Q: The target is the Nitrospira UPF0235 protein NSJP_0417, with sequence: MTTSLLCDGKDGTVLTIHLQPKSSRTAWVGKRGDALKVRVAAAPVDGEANDALIAFLAGEFDVAARAISIESGFTGRRKRLLIRGVSARQLEARLSRYGWW

The starting antibody Fv, numbered sequentially along each chain, is: VH: EVQLQESGPSLVKPSQTLSLTCSVTGDSLTYDDLSWIRKFPGNKLEYMGYIDFNGKTDYHPSLKSRISITRDTSKNQYYLQLNSVTTEDTATYYCARGNLKYWGQGTSVTVSS VL: DIVLTQSPATLSVTPGDSVSLSCRASQSVSKFLHWYQQKSHESPRLLIKYLYYSLSGIPSRFSGSGSGTDFTLSINSVETEDFGMYFCQQSKTDIYTFGGGTKLEIK

Modelled complex:
């Protein structure tokens, strides 16, 4: 896994996301350089898009929403999220079914 | 596959301490929360609290003064202690993991003289 | 505390009917709403997480919808195995809350 996409963090893994709001549904788009792109079915207002992203990631990684925090990019499209309680290896295993690597 | 099993007494007297154990198997590498939930007579569910992978706890406000959730990571066991029980604590008690995806079978506890 | 109110309390139907179960939150829970089934003498079974995402093995006749404060679990063409209790649960706050449940029973 690339060092910028999934990085070990304190008590978990840091995931770099590029967020695309105002989509018809929430879904993975794919790998984009050092980030994974997610489209969300939410308006580009701060709370809605971030909530949609957190709910999506929590569902995809089978973790509680409270385990996910936005470490940087709260108001921007490029976000770094800490996902506590899971390793980079576990997240990579979950994402491997999409064939991006 | 993750498996959970609750154990402990089925009958506890008022004012005593209820102590339950949750034994977890099949999850040696997951850093996950362990939650305790109870179901009262009449099918009402109450989330009691959790312990996270670092040992940090948080509890339902109505229980904070008398609840303790602890663990022994070497045994992969988790413990619920509820002090000063009353008949209103009569319920089926569950432990759950995987953000409430995996539940134990439940253990029925009656608080009665 | 966020209160979840489920309606109706009991829903009597014939197999083959399509039904909708309502869950309303006292304040917004955003997308952090989940649905469980509990049959007699069984533990709760997570059906749908985060509004829309069915767990593996859940029949496609189950679907979730809603947003914010108003949420619906839909069951298209109820089967005999579907009878039991249904609960909603919010995870917006660290201490979760459950709805009071809807009992789905045979008419």

A: All structures and binding outcomes here are computed, and none has been measured experimentally.

Q: With H: and L: marking the antibody chains and target residues unprefixed, take H:N99Y/L:S91M. H:N99 in CDR-H3 rests against V63 and A64, while L:S91 grazes A65. Is this pair deleterious to predicted binding?

A: Yes, severely. No reliable pose emerges. Two bulkier side chains may crowd this stretch of the target, though neither can be blamed individually.

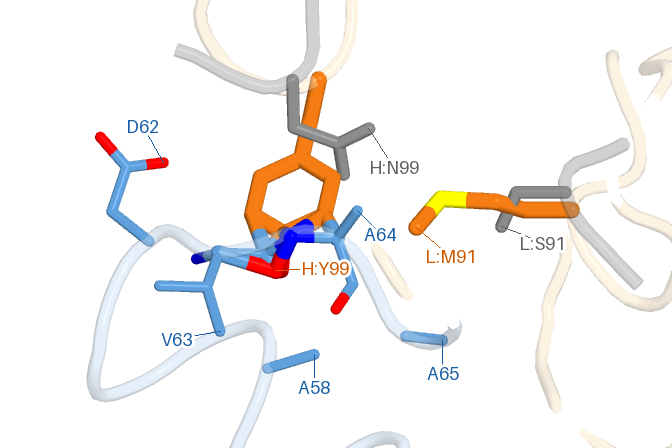
H:N99Y/L:S91M near V63, A64 and A65, with old side chains gray, new ones orange and target residues blue. In every panel, a dashed line is a polar contact in that particular model; the text goes by what most predictions agree on, which may be fewer bonds.

Q: In CDR-H1, H:Y31 lies against G85, sharing a backbone hydrogen bond. In CDR-H2, H:F53 contacts D11, R84 and G85. Does H:Y31T/H:F53H give better predicted affinity?

A: Yes, and it becomes the baseline. H:T31 meets V63, and H:L29 settles against Q90 and R94. H:H53 keeps the R84 and G85 contacts and hydrogen-bonds to D11. A polar ring plausibly suits that carboxylate better, but either substitution could be responsible.

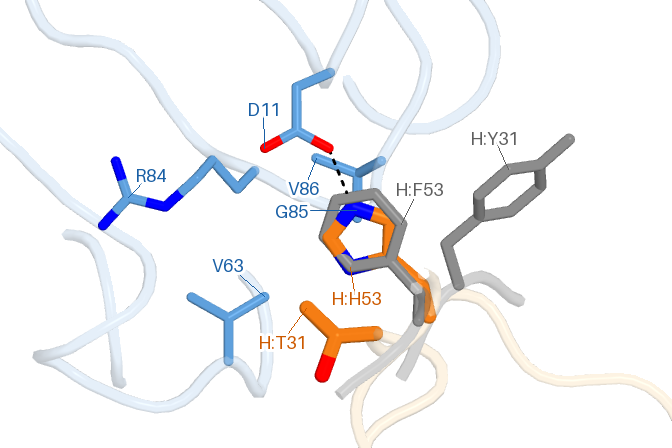
H:Y31T/H:F53H with D11, V63, R84 and G85.

Q: H:Y50 leans on R66, and H:G98 brushes D62. How does H:Y50T/H:G98P stack up against the baseline?

A: Behind it, in the predictions. H:P98 still only brushes D62, and H:T50 has no stable contact. Although L:Y53 gains F56, R66 loses its bonds to H:D33, H:Y47 and L:Y96. The tyrosine ring may hold that arginine in place, or proline may distort CDR-H3.

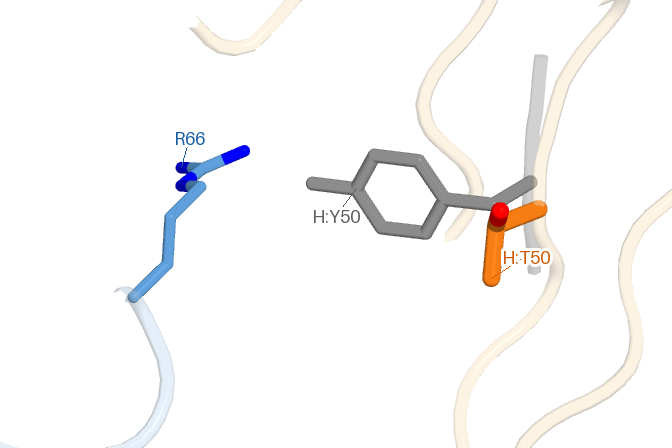
H:Y50T beside R66.

Q: H:L29 sits against the helical residues Q90 and R94. If I drop H:L29I from the panel, do I miss a better binder?

A: No, predicted binding declines sharply, with no credible pose. Isoleucine branches closer to the backbone, which might upset the shape of CDR-H1.

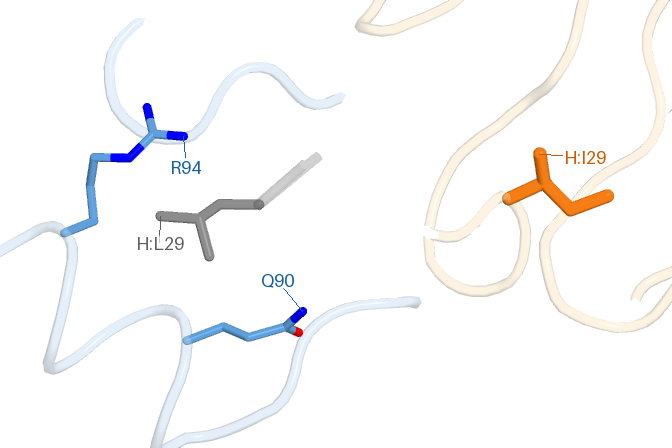
H:L29I, overlaid on the earlier pose, near Q90 and R94.

Q: L:S30 in CDR-L1 hydrogen-bonds to D51 on a target helix. What is the impact of L:S30N?

A: Predicted binding strength decreases greatly. Asparagine keeps the bond, but contacts disappear between H:L29 and R94, L:F32 and I54, and L:Y96 and R66. Accommodating a larger side chain may shift the whole Fv.

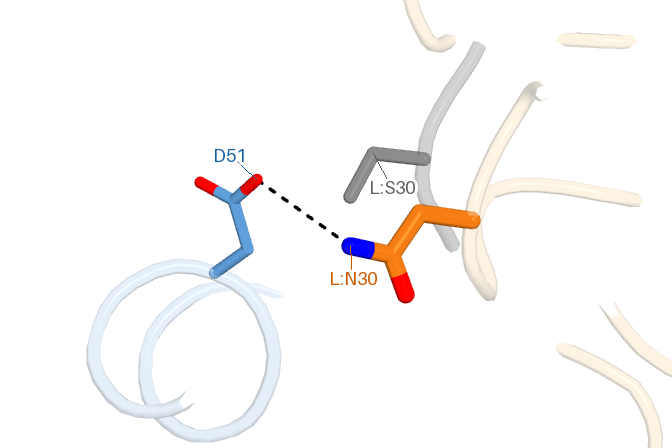
L:S30N beside D51.

Q: H:T30 skims F61, D62 and V86, while H:T31 contacts V63. Is H:T30K/H:T31G deleterious?

A: No, it is predicted to be neutral, so the baseline stays. H:K30 just reaches Q90, and H:G31 grazes G85. Neither threonine seems essential here.

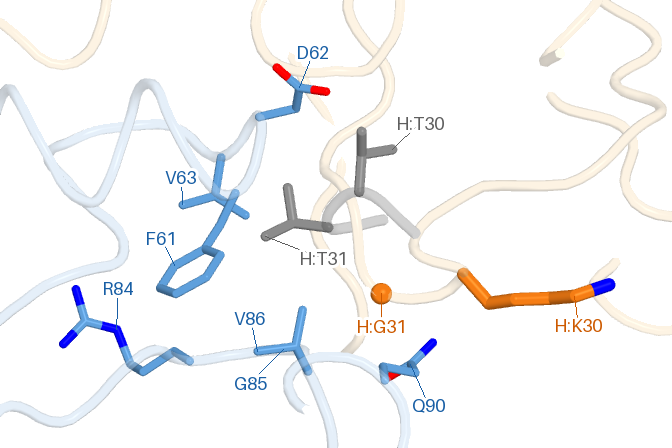
H:T30K/H:T31G near D62, V63, G85 and Q90.

Q: H:D33 in CDR-H1 forms a salt bridge with R66. Does H:D33E give better affinity than the baseline?

A: Yes, much better predicted affinity, making this the new baseline. The bridge persists. H:Y50 now hydrogen-bonds to R66, as does H:T31 to the G85 backbone, while H:Y47's bond and L:Y96's packing with R66 are lost. Glutamate's extra methylene probably lets the charges pair more comfortably.

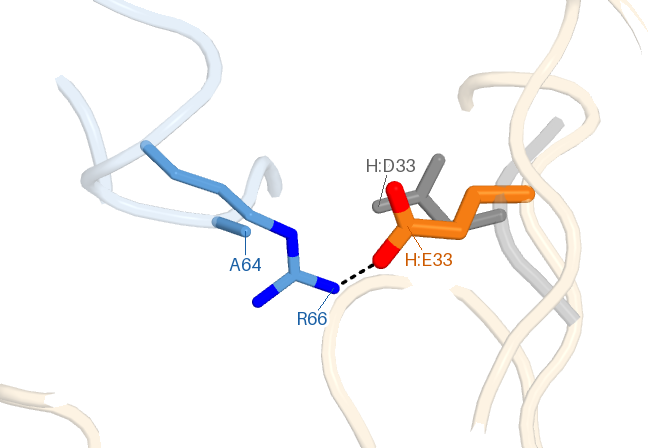
H:D33E with A64 and R66.

Q: L:K92 in CDR-L3 has no lasting target contact in this baseline. How does L:K92R compare?

A: Roughly level in the model, so it is not adopted. Arginine forms a salt bridge with D51, but the cost of desolvating and ordering it may cancel the gain.

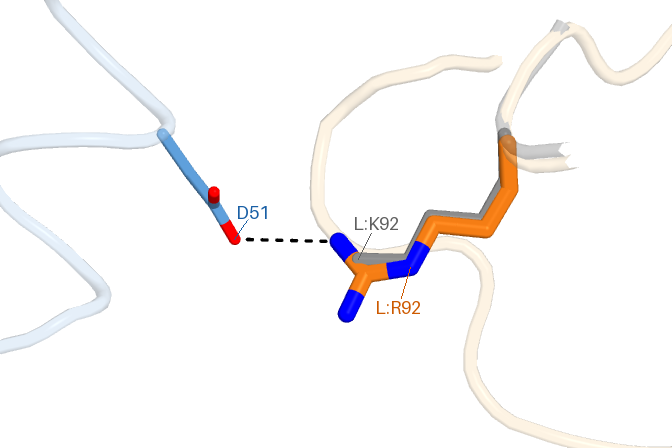
L:K92R beside D51.

Q: H:E33 pairs with R66, and H:G98 lightly touches D62. Would dropping H:E33D/H:G98V mean missing a better binder?

A: No, computed binding declines. H:V98 presses against D62, and H:D33 keeps the bridge. H:Y47 and L:Y96 recover their R66 contacts and L:S30 nestles against D51, but H:Y50 loses its hydrogen bond and H:H53 its D11 packing. Giving up glutamate likely explains the decline, though valine may contribute.

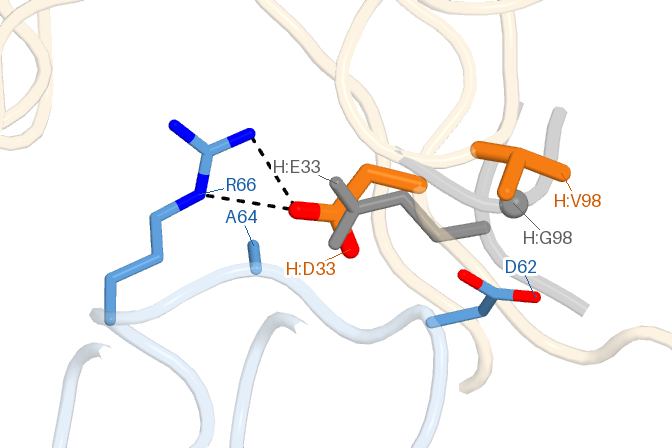
H:E33D/H:G98V with D62, A64 and R66.

Q: L:S30 bonds to D51, and L:K31 lies against A52. Identify the impact of L:S30F/L:K31D.

A: Predicted binding strength decreases. L:F30 touches D51 without a hydrogen bond, and L:D31 only skims A52 and A55. New contacts from L:Y52 to R25 and L:Y53 to the T26 backbone do not compensate. Bulk at L:30 may again be unwelcome, and L:D31 may repel D51.

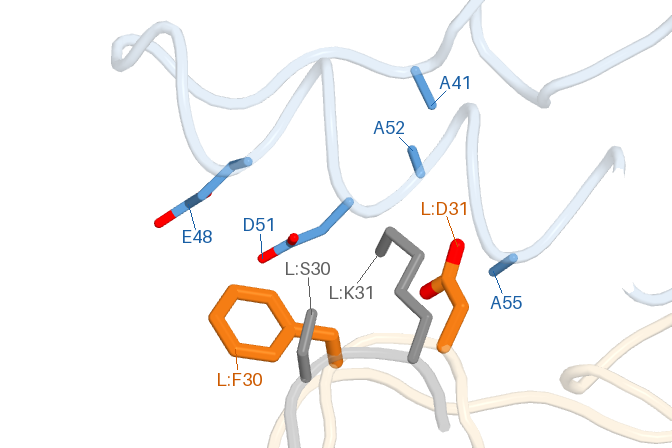
L:S30F/L:K31D near D51, A52 and A55.

Q: L:F32 covers D51, I54, A55 and A65, while L:Y53 in CDR-L2 meets F56. Is L:F32L/L:Y53W deleterious?

A: Yes, strongly so in the predictions. L:W53 extends its contacts to G59 and E60, but L:L32 scarcely reaches A55 and A65, and L:S30 loses its D51 bond. Leucine probably underfills this largely nonpolar patch, although tryptophan's role is unresolved.

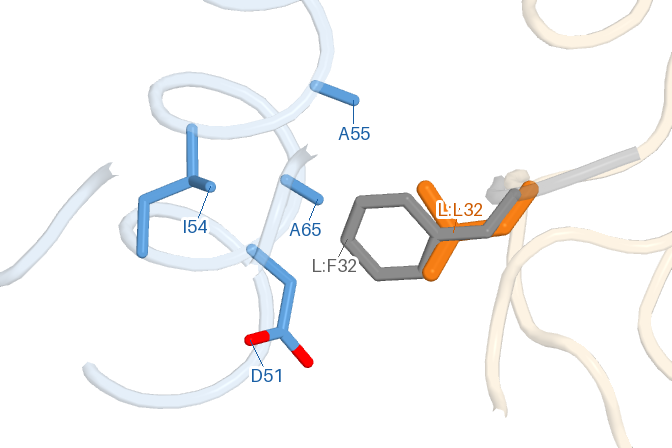
L:F32L with D51, I54, A55 and A65.

Q: H:S28 in CDR-H1 grazes Q90. Does H:S28L improve affinity?

A: No, modelled affinity is about equal, and the baseline stands. H:L28 bonds to Q90 through its backbone, while H:Y50 loses its bond to R66. The side chain itself appears to matter little.

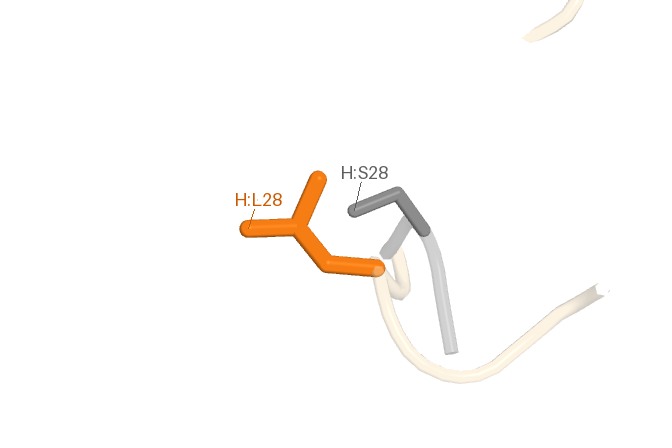
H:S28L, with no target residue close enough to be drawn.

Q: H:T31 hydrogen-bonds to the G85 backbone, and L:F32 covers the patch around A55 and A65. How does H:T31H/L:F32N stack up?

A: Far behind, with no dependable pose predicted. Since H:31 accommodates tyrosine and glycine in other designs, losing the phenylalanine ring is the likelier cause, though it is not isolated.

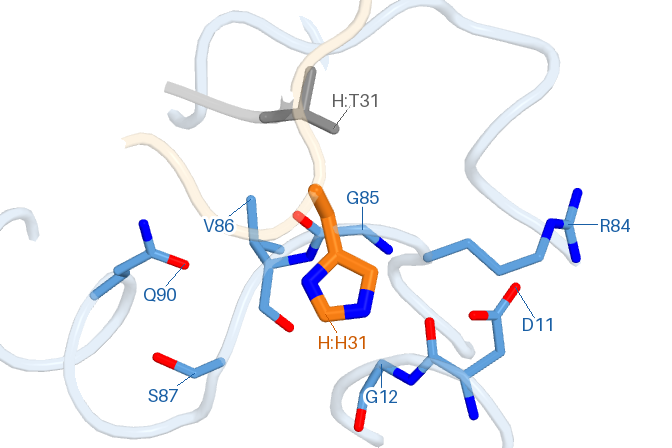
H:T31H, overlaid on the earlier pose, near R84, G85 and V86.

Q: H:Y50 contacts and hydrogen-bonds to R66. H:H53 bonds to D11 and also touches R84 and G85. I'm tempted to drop H:Y50F/H:H53W; would I miss a better binder?

A: No, predicted binding declines. H:F50 still flanks R66 but lacks the hydroxyl, and H:W53 trades D11 for A67. L:D94 swaps its R66 packing for a salt bridge. The two lost hydrogen bonds may outweigh that gain.

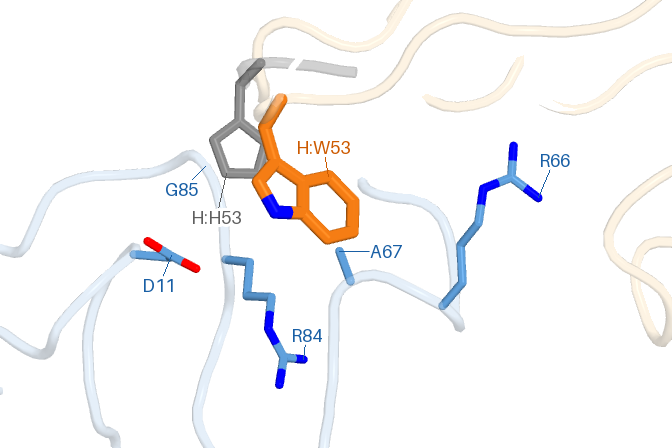
H:H53W near D11, A67, R84 and G85.

Q: L:K31 rests against A52, while L:S91 in CDR-L3 has no consistent contact. What is the impact of L:K31P/L:S91D?

A: Predicted binding strength increases, and both substitutions are kept. L:P31 fits against D51 and A55, while L:D91 brushes A65. H:Y47's bond and L:Y96's packing with R66 return, though the H:Y50 and L:S30 hydrogen bonds and L:F32's I54 contact go. Proline may stiffen CDR-L1 against the helix, but its share of the gain is unknown.

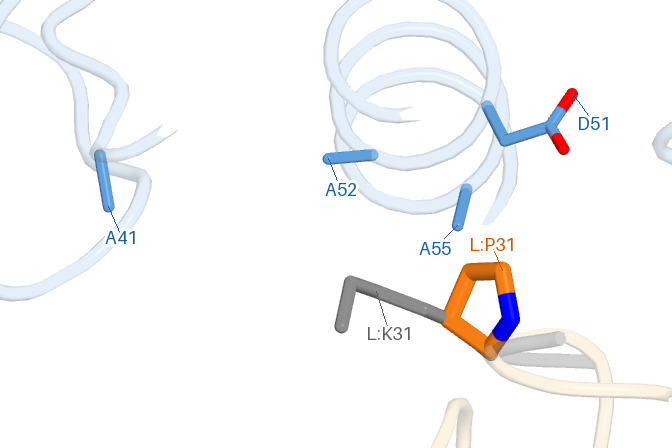
L:K31P with D51, A52 and A55.

Q: Which design is best overall?

A: The one carrying H:Y31T/H:D33E/H:F53H/L:K31P/L:S91D, predicted to bind far better than the start, with a confidently modelled interface.

Its sequence is: VH: EVQLQESGPSLVKPSQTLSLTCSVTGDSLTTDELSWIRKFPGNKLEYMGYIDHNGKTDYHPSLKSRISITRDTSKNQYYLQLNSVTTEDTATYYCARGNLKYWGQGTSVTVSS VL: DIVLTQSPATLSVTPGDSVSLSCRASQSVSPFLHWYQQKSHESPRLLIKYLYYSLSGIPSRFSGSGSGTDFTLSINSVETEDFGMYFCQQDKTDIYTFGGGTKLEIK

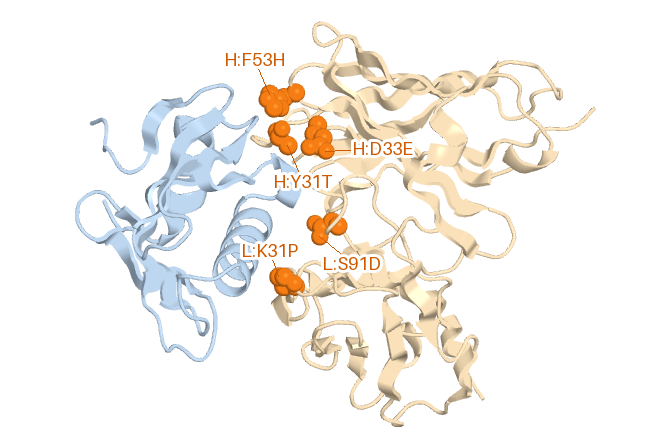
The final complex, with the target pale blue, the binder pale orange and side chains that differ from the start as orange spheres.

Q: What does this target want from a binder?

A: The predictions favor surrounding R66 with glutamate at H:33, the clearest single gain, supported by H:Y47, H:Y50, L:D94 and L:Y96. Along the D51 to G59 helix, they favor aromatic rings at L:32 and L:50, with compact L:P31 alongside. Polar side chains serve the loops: H:H53 and H:N54 bond to D11, H:T31 bonds to the G85 backbone, and H:K101 and L:K49 pair with D62. H:N99 lies against V63 and A64.

They disfavor enlarging L:S30 or replacing H:L29 with isoleucine. Paired substitutions also caution against removing the L:F32 ring, replacing H:Y50, or adding bulk at H:99 and L:91 together. An extra salt bridge alone, as with L:K92R, need not improve predicted binding.